# Side-chain substitutions in a minibinder against a bacterial DUF3052 protein

How does a binder cover a hydrophobic patch while also suiting the polar and charged groups around it? This site on a bacterial DUF3052 domain-containing protein combines a leucine-bearing helix with a neighbouring strand and loop of mixed chemistry. All structures and binding outcomes here come from computation, and none has been measured.

Target sequence: MTAGYSGTPLATKLGYKRGMRLWFCGMPDSVRAEIDPDGIGVEEYDVATAGLQAAHIFVTARAEMERELTALRLLIEPAAMIWVSWPKQAAKVATDITEDVVRAVALPMGFVDVKVCAVDAVWSALKLVIRKELRAAQ

Starting sequence of the 92-residue minibinder: NGDNPGRNAKLRKLAARLYETAAKESGDPDLALILTGVATLSGVFVEAKEKDLELIANSILAIFKKAKKSAGPKARKILAEFEKEFKEIIAQ

Co-folded model of the target and the binder:
């Protein structure tokens, strides 16, 4: 549980719930501690796997993001969500990723973006889901 | 997973061929995505810990199974050939 906060917990903002089959890639320790996946009681996998209901990847390189999203597009359940996190411009972490780059990579794969939020001072996040029309074909 | 270097070498070669075939199949973007994704996951298998190998392999097999259901005849043949080779490699 988040101590000393009056706002919405990060895990709630990201939609993480008990029993959810999920995978985290590159998640910073401080972010993981705030989410507290063990306390929520998620079903966490050490690798991306078929049947995931959620994934959250932390990336700084476009090529890495493209590889991860390609694999996840094939692995996730039709109604699953993917959060893509990249460094904010103000964080001054080297990256070739912007919000528009995330869309440019993801939309051709059949994703749509549905929500933006900040994870912390360093990381932005964009929520992706499979386009509704493509879910029925799965 | 260093206790099966022969299998890992075969998987790296398979991944290279999957990427090459995906590049040749630019006119079938669904097939290209599948081949690219399976190539990526084959690389994940090579680098993964022993405890995760079965889960990764089963995920790749599920992708092949699902992809073949919706594929046209040419794509299905390509997928079946790679799936057979993948199965033979991981059985070692």
């Amino acid at each position: 549980m988040t101590a000393g906060y009056s706002g919405t917990p990060l895990a709630t903002k990201l939609g993480y719930k008990r029993g959810m089959r999920l995978w985290f890639c590159g998640m910073p320790d401080s972010v993981r501690a705030e989410i507290d996946p063990d306390g929520i009681g998620v079903e966490e996998y050490d690798v991306a796997t078929a049947g995931l209901q959620a994934a959250h990847i932390f990336v700084t390189a476009r090529a890495e993001m493209e590889r991860e999203l390609t694999a996840l597009r094939l692995l996730i359940e039709p109604a699953a969500m993917i959060w893509v996190s990249w460094p904010k411009q103000a964080a001054k972490v080297a990256t070739d990723i912007t919000e528009d780059v995330v869309r440019a990579v993801a939309l051709p794969m059949g994703f749509v973006d549905v929500k933006v939020c900040a994870v912390d001072a360093v990381w932005s996040a964009l929520k992706l889901v499979i386009r509704k029309e493509l879910r029925a074909a799965q | 997973n260093g206790d099966n270097p022969g299998r890992n070498a075969k998987l790296r070669k398979l991944a290279a061929r999957l990427y090459e075939t995906a590049a040749k199949e630019s006119g079938d973007p669904d097939l290209a995505l599948i081949l690219t994704g399976v190539a990526t996951l084959s690389g994940v298998f090579v680098e993964a810990k022993e405890k995760d190998l079965e889960l990764i392999a089963n995920s790749i097999l599920a992708i092949f199974k699902k992809a073949k259901k919706s594929a046209g005849p040419k794509a299905r043949k390509i997928l079946a050939e790679f799936e057979k080779e993948f199965k033979e490699i991981i059985a070692q």

The binder's second helix lies against target Thr70, Ala71, Leu74 and Leu75, while its third runs along the target stretch from Tyr45 to Ala50. Each mutant is compared with the parent, the best design so far, and a substitution is carried forward only if it improves on that parent.

## Leu41 to Gly

Binder Leu41, in the second helix, rests against target Ala71 and Leu75. What happens when glycine takes its place?

Predicted affinity falls sharply, and the mutant has no reliable placement on the target. Removing the side chain probably empties a hydrophobic contact, and glycine may also loosen the helix.

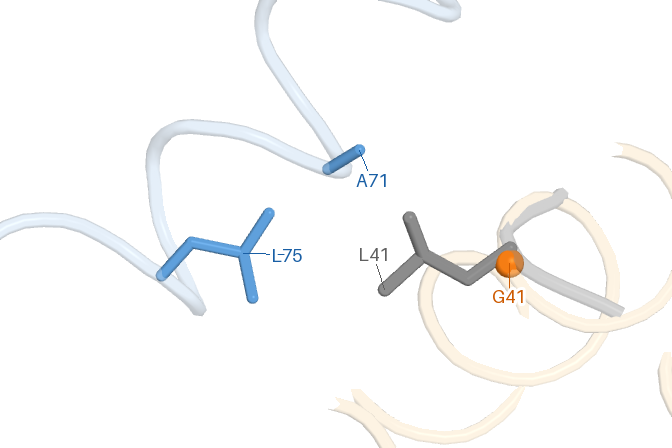
Leu41 to Gly, overlaid on the parent's pose, with the old side chain in gray, the new residue in orange and target Ala71 and Leu75 in blue. Only one of the repeated predictions is pictured each time, with dashes for its possible hydrogen bonds; only those that persist from model to model count as bonds in the text.

## Gly37 to Ile

One turn away, binder Gly37 only grazes target Thr70 and Leu74. How does isoleucine fare here?

The modelled interaction gets much weaker, with no dependable bound arrangement. The two helices likely approach too closely at this point to admit a branched side chain.

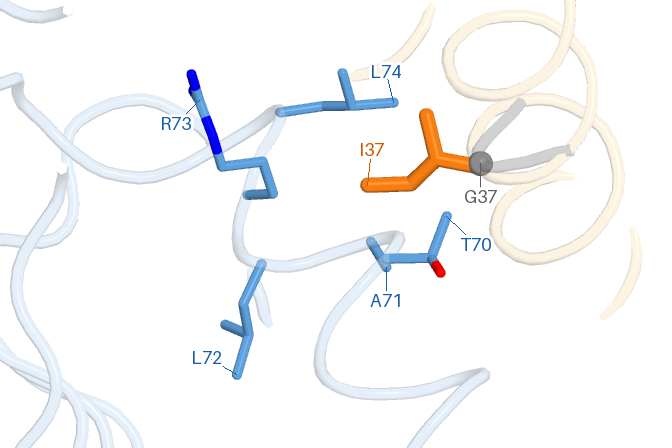
Gly37 to Ile, overlaid on the parent's pose, beside target Thr70 through Leu74.

## Asp52 to Asn

In the third helix, binder Asp52 touches target Val47 and sits near target Asp46. What follows from swapping it for asparagine?

Predicted affinity rises, and this mutant becomes the parent. Asn52 keeps the Val47 contact and forms a hydrogen bond with Asp46. The likely benefit is that a neutral amide of similar size removes the repulsion between two carboxylates and can donate a hydrogen bond.

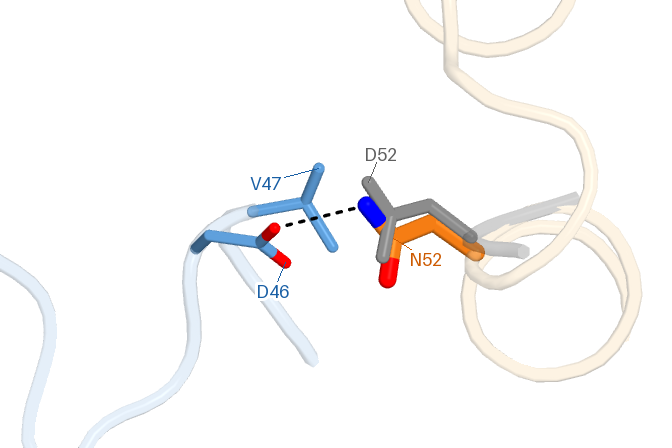
Asp52 to Asn, with target Asp46 and Val47.

## Leu33 to Tyr

The parent's Leu33, in the second helix, leans on target Thr70. What does tyrosine do in this position?

It brings a large predicted loss. The ring reaches target Arg73, Leu74 and Met109 as well as Thr70, but binder Ser59 loses its packing against target Thr49. The added bulk may shift the binder, so a wider local footprint need not mean a better overall fit.

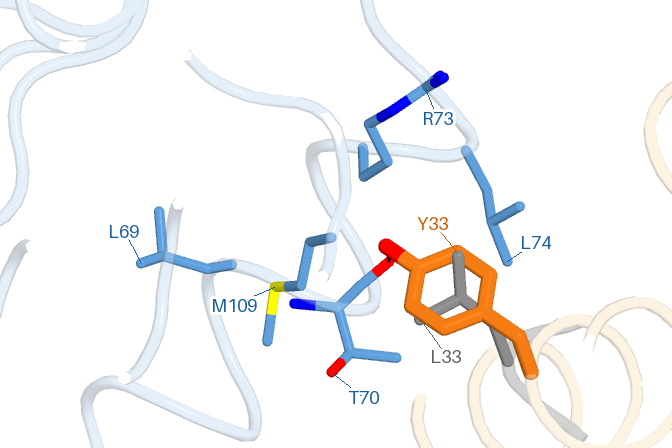
Leu33 to Tyr, with target Thr70, Arg73, Leu74 and Met109.

## Leu55 to Phe

Binder Leu55, in the third helix, sits against target Tyr45 and Thr49. How does phenylalanine compare?

The modelled interaction is far weaker. Phe55 merely brushes those two residues, and packing is also lost between binder Leu33 and target Thr70 and between binder Ser59 and target Thr49. The rigid ring seems to fit poorly enough to unsettle both helices.

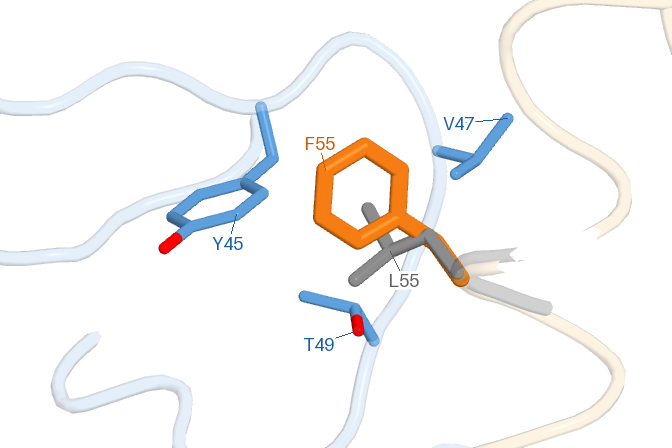
Leu55 to Phe, with target Tyr45, Val47 and Thr49.

## Gly37 to Gln

Binder Gly37 lies just within reach of target Thr70 and Leu74. What if it becomes glutamine, which is polar and flexible?

Predicted affinity drops steeply, and no trustworthy pose emerges. Since isoleucine and glutamine differ in chemistry yet share this outcome, lack of room is the simplest explanation.

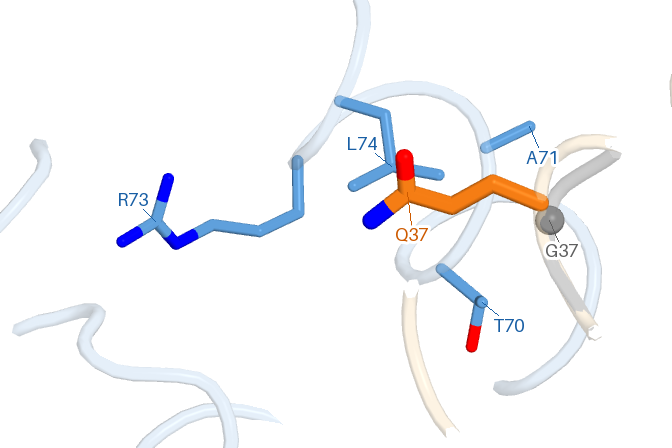
Gly37 to Gln, overlaid on the parent's pose, with target Thr70, Ala71, Arg73 and Leu74.

## Lys66 to Tyr

Binder Lys66, in the third helix, lies against Gln138 at the end of the target chain. What is the effect of tyrosine here?

The result is a large predicted loss. Tyr66 still touches Gln138 and makes a hydrogen bond to its backbone, so the contacts do not explain the decline.

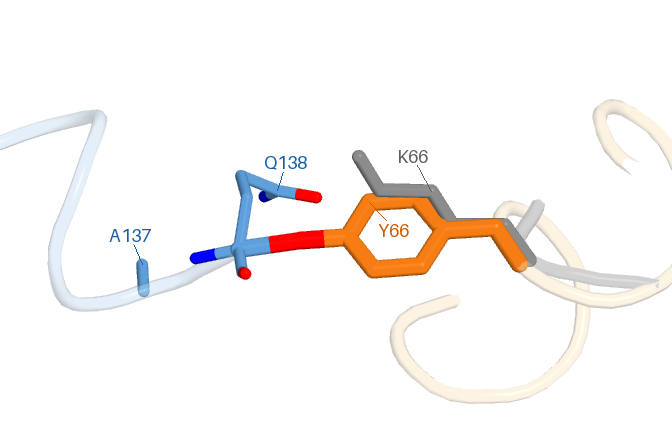
Lys66 to Tyr, with target Ala137 and Gln138.

## Ala23 to Glu

Ala23, in the binder's first helix, has no lasting contact with the target. Does a change to glutamate matter?

Predicted affinity stays about level, so alanine remains. Glu23 also finds no steady partner, and its charge is presumably too distant to affect the interface.

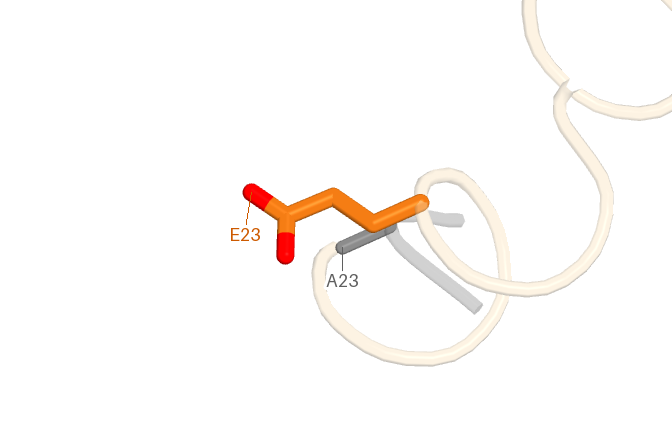
Ala23 to Glu, with no target residue near enough to be drawn.

## Ile34 to Phe

Binder Ile34, in the second helix, makes glancing contact with target Leu74. What comes of replacing it with phenylalanine?

The modelled interaction gets weaker. Phe34 settles against Leu74, but binder Ser59 no longer packs against target Thr49. As with tyrosine at binder position 33, a ring may gain local contact at the expense of the fit along the target loop.

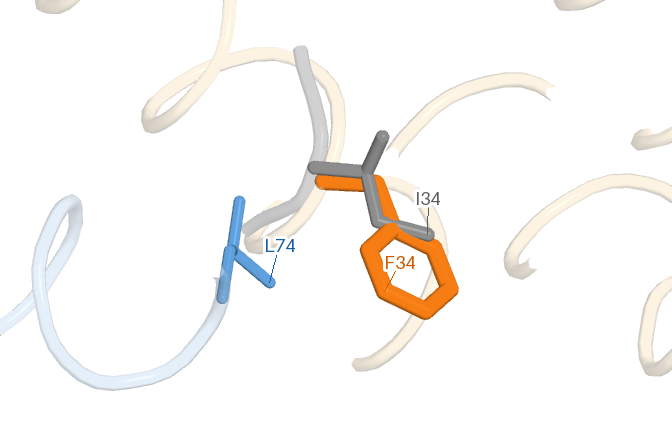
Ile34 to Phe, with target Leu74.

## Thr40 to His

Binder Thr40, in the second helix, skims target Arg67 and Ala71. How does the design respond to histidine?

There is a predicted gain, and His40 joins Asn52 in the new parent. Histidine lies against Arg67. Its flat ring probably spans a gap that threonine leaves open, offering the arginine a surface to rest on.

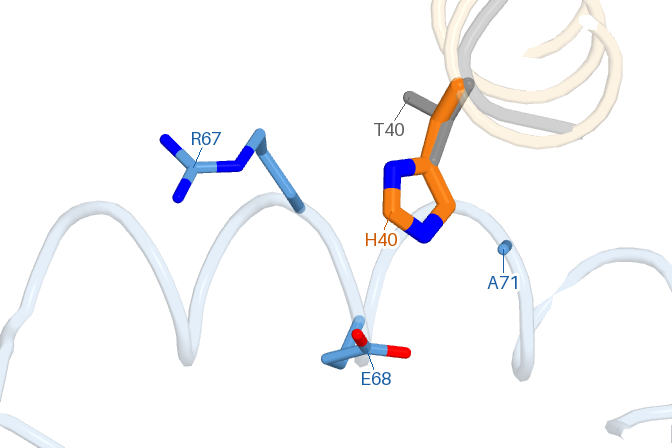
Thr40 to His, with target Arg67, Glu68 and Ala71.

## His40 to Lys

Binder His40 now contacts target Arg67. What changes with lysine in its place?

Predicted affinity falls a long way, so histidine stays. Lys40 forms a salt bridge with target Glu68 but gives up the packing against Arg67. An exposed ion pair may be worth less than that packing, especially if it brings a positive charge near the arginine.

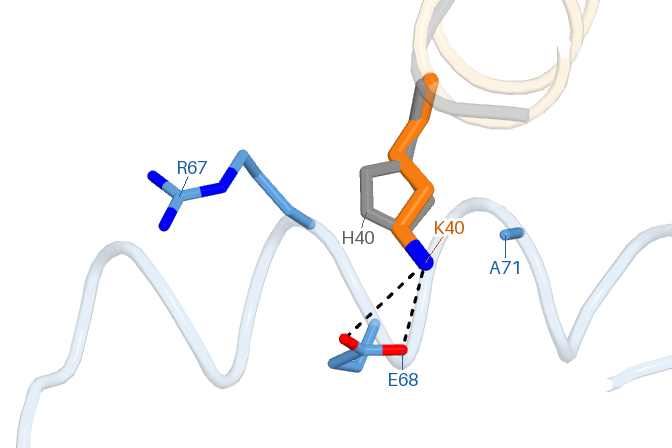
His40 to Lys, with target Arg67, Glu68 and Ala71.

## Ile34 to Leu

Binder Ile34 still touches target Leu74 only lightly. Does its isomer leucine behave differently?

The modelled interaction is essentially unchanged, and the parent keeps isoleucine. Leu34 makes the same faint contact. This position appears to accept either aliphatic shape more readily than the larger phenylalanine.

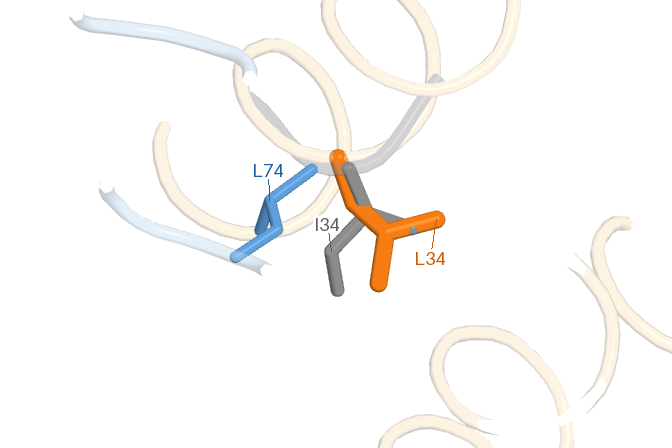
Ile34 to Leu, with target Leu74.

## Arg7 to Gln

Binder Arg7, in the first helix, has no stable partner on the target. What does a switch to neutral glutamine do?

Predicted affinity hardly moves, and arginine is retained. Gln7 likewise makes no steady contact. Binder Leu33 picks up a contact with target Met109, without evident benefit.

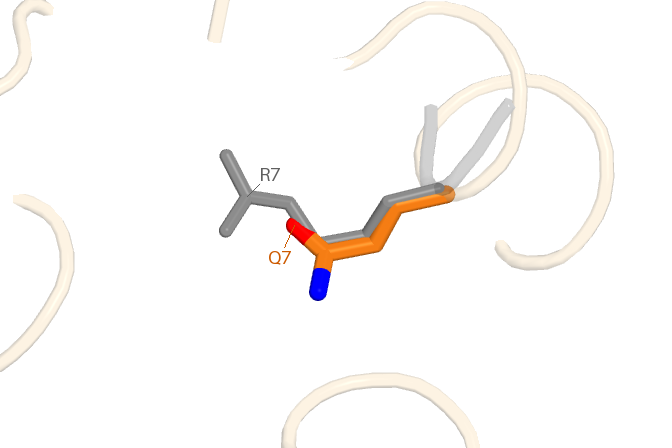
Arg7 to Gln, with no target residue close enough to show.

## Ser59 to Tyr

Binder Ser59, in the third helix, nestles against target Thr49 and Ala50, hydrogen bonding to Thr49 and to the Ala50 backbone. What happens when tyrosine supplies the hydroxyl instead?

The predicted loss is large, and the binder cannot be placed with confidence. Tyrosine holds its hydroxyl much farther from the backbone, so it probably breaks these hydrogen bonds and crowds the loop.

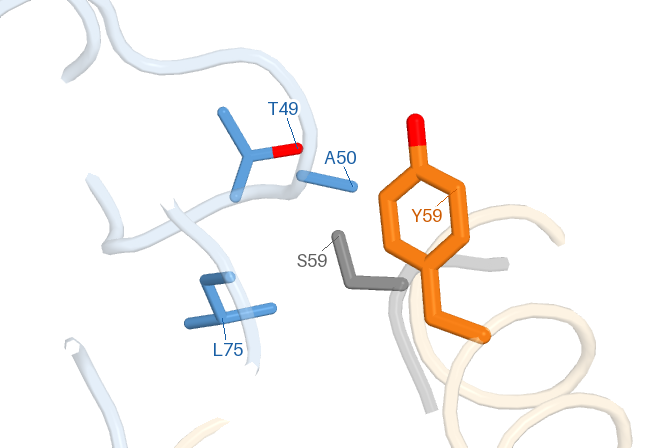
Ser59 to Tyr, overlaid on the parent's pose, with target Thr49, Ala50 and Leu75.

## Tyr19 to Ile

From the first helix, binder Tyr19 just reaches target Arg67. How does isoleucine perform there?

Predicted affinity is about the same, and tyrosine stays. Ile19 has no persistent target contact, which suggests that the ring's light touch contributes little.

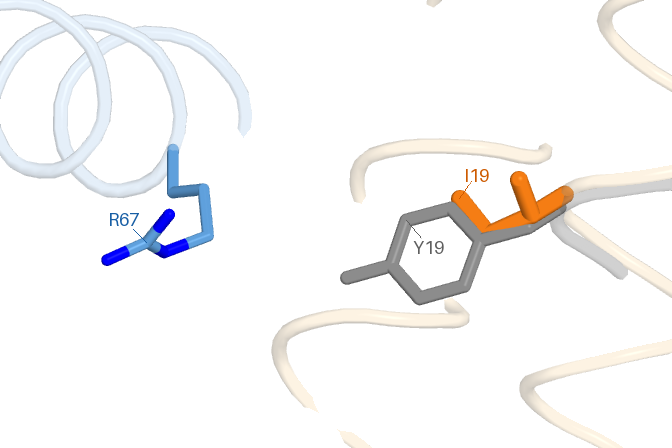
Tyr19 to Ile, with target Arg67.

## Leu55 to Phe alongside His40

Binder Leu55 still rests on target Tyr45 and Thr49. What does phenylalanine do now that the parent carries His40?

The modelled interaction weakens, though by less than in the earlier parent. Phe55 lies against Tyr45 but loses the packing against Thr49. In both settings, leucine seems better shaped to meet the two residues at once.

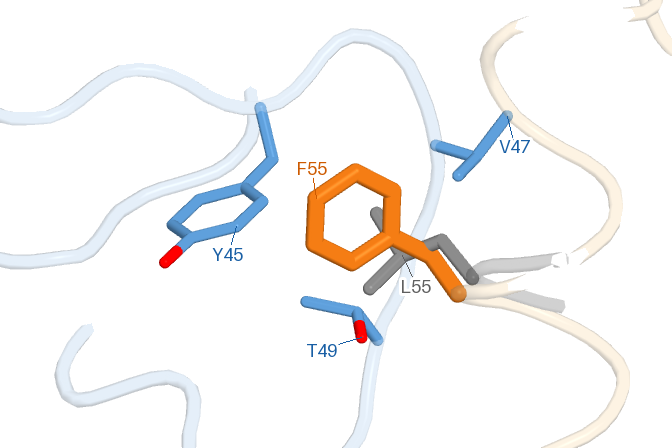
Leu55 to Phe in the His40 parent, with target Tyr45, Val47 and Thr49.

## The design with Asp52 to Asn and Thr40 to His

The best design of the series carries these two substitutions. Its predicted affinity is far above that of the starting design, and its interface is modelled with confidence.

Final sequence: NGDNPGRNAKLRKLAARLYETAAKESGDPDLALILTGVAHLSGVFVEAKEKNLELIANSILAIFKKAKKSAGPKARKILAEFEKEFKEIIAQ

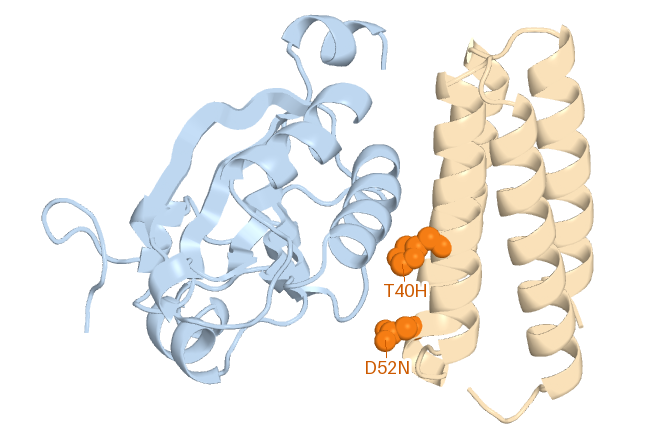
The whole final complex, with the target in pale blue, the binder in pale orange and binder His40 and Asn52 as orange spheres.

## What this target wants from a binder

Along the target helix, the predictions favor aliphatic packing and a close approach. Binder Leu41 covers target Ala71 and Leu75, and binder Leu33 meets target Thr70. Binder Thr36 and Ile63 add contacts on this helix, though no mutant tests them. Glycine is preferred at binder position 37 over both larger residues tried, and histidine at position 40 supplies a ring against target Arg67.

Along the target strand and loop, the predictions favor leucine at binder position 55, a small hydrogen-bonding serine at 59 and a neutral amide at 52. The hydrogen bond from binder Asn52 to target Asp46 is absent from the final model, so relief of charge repulsion may matter more. Binder Lys51 keeps its salt bridge to that aspartate, and binder Ile56 rests on target Val47. Near target Gln138, lysine is preferred to tyrosine at binder position 66.

The substitutions tried in the binder's first helix make little difference. Elsewhere in the binder, the predictions argue against stripping the side chain from position 41, filling the space at 37, placing a negative charge at 52 or lysine at 40, and introducing large aromatic rings at 33, 34, 55, 59 or 66.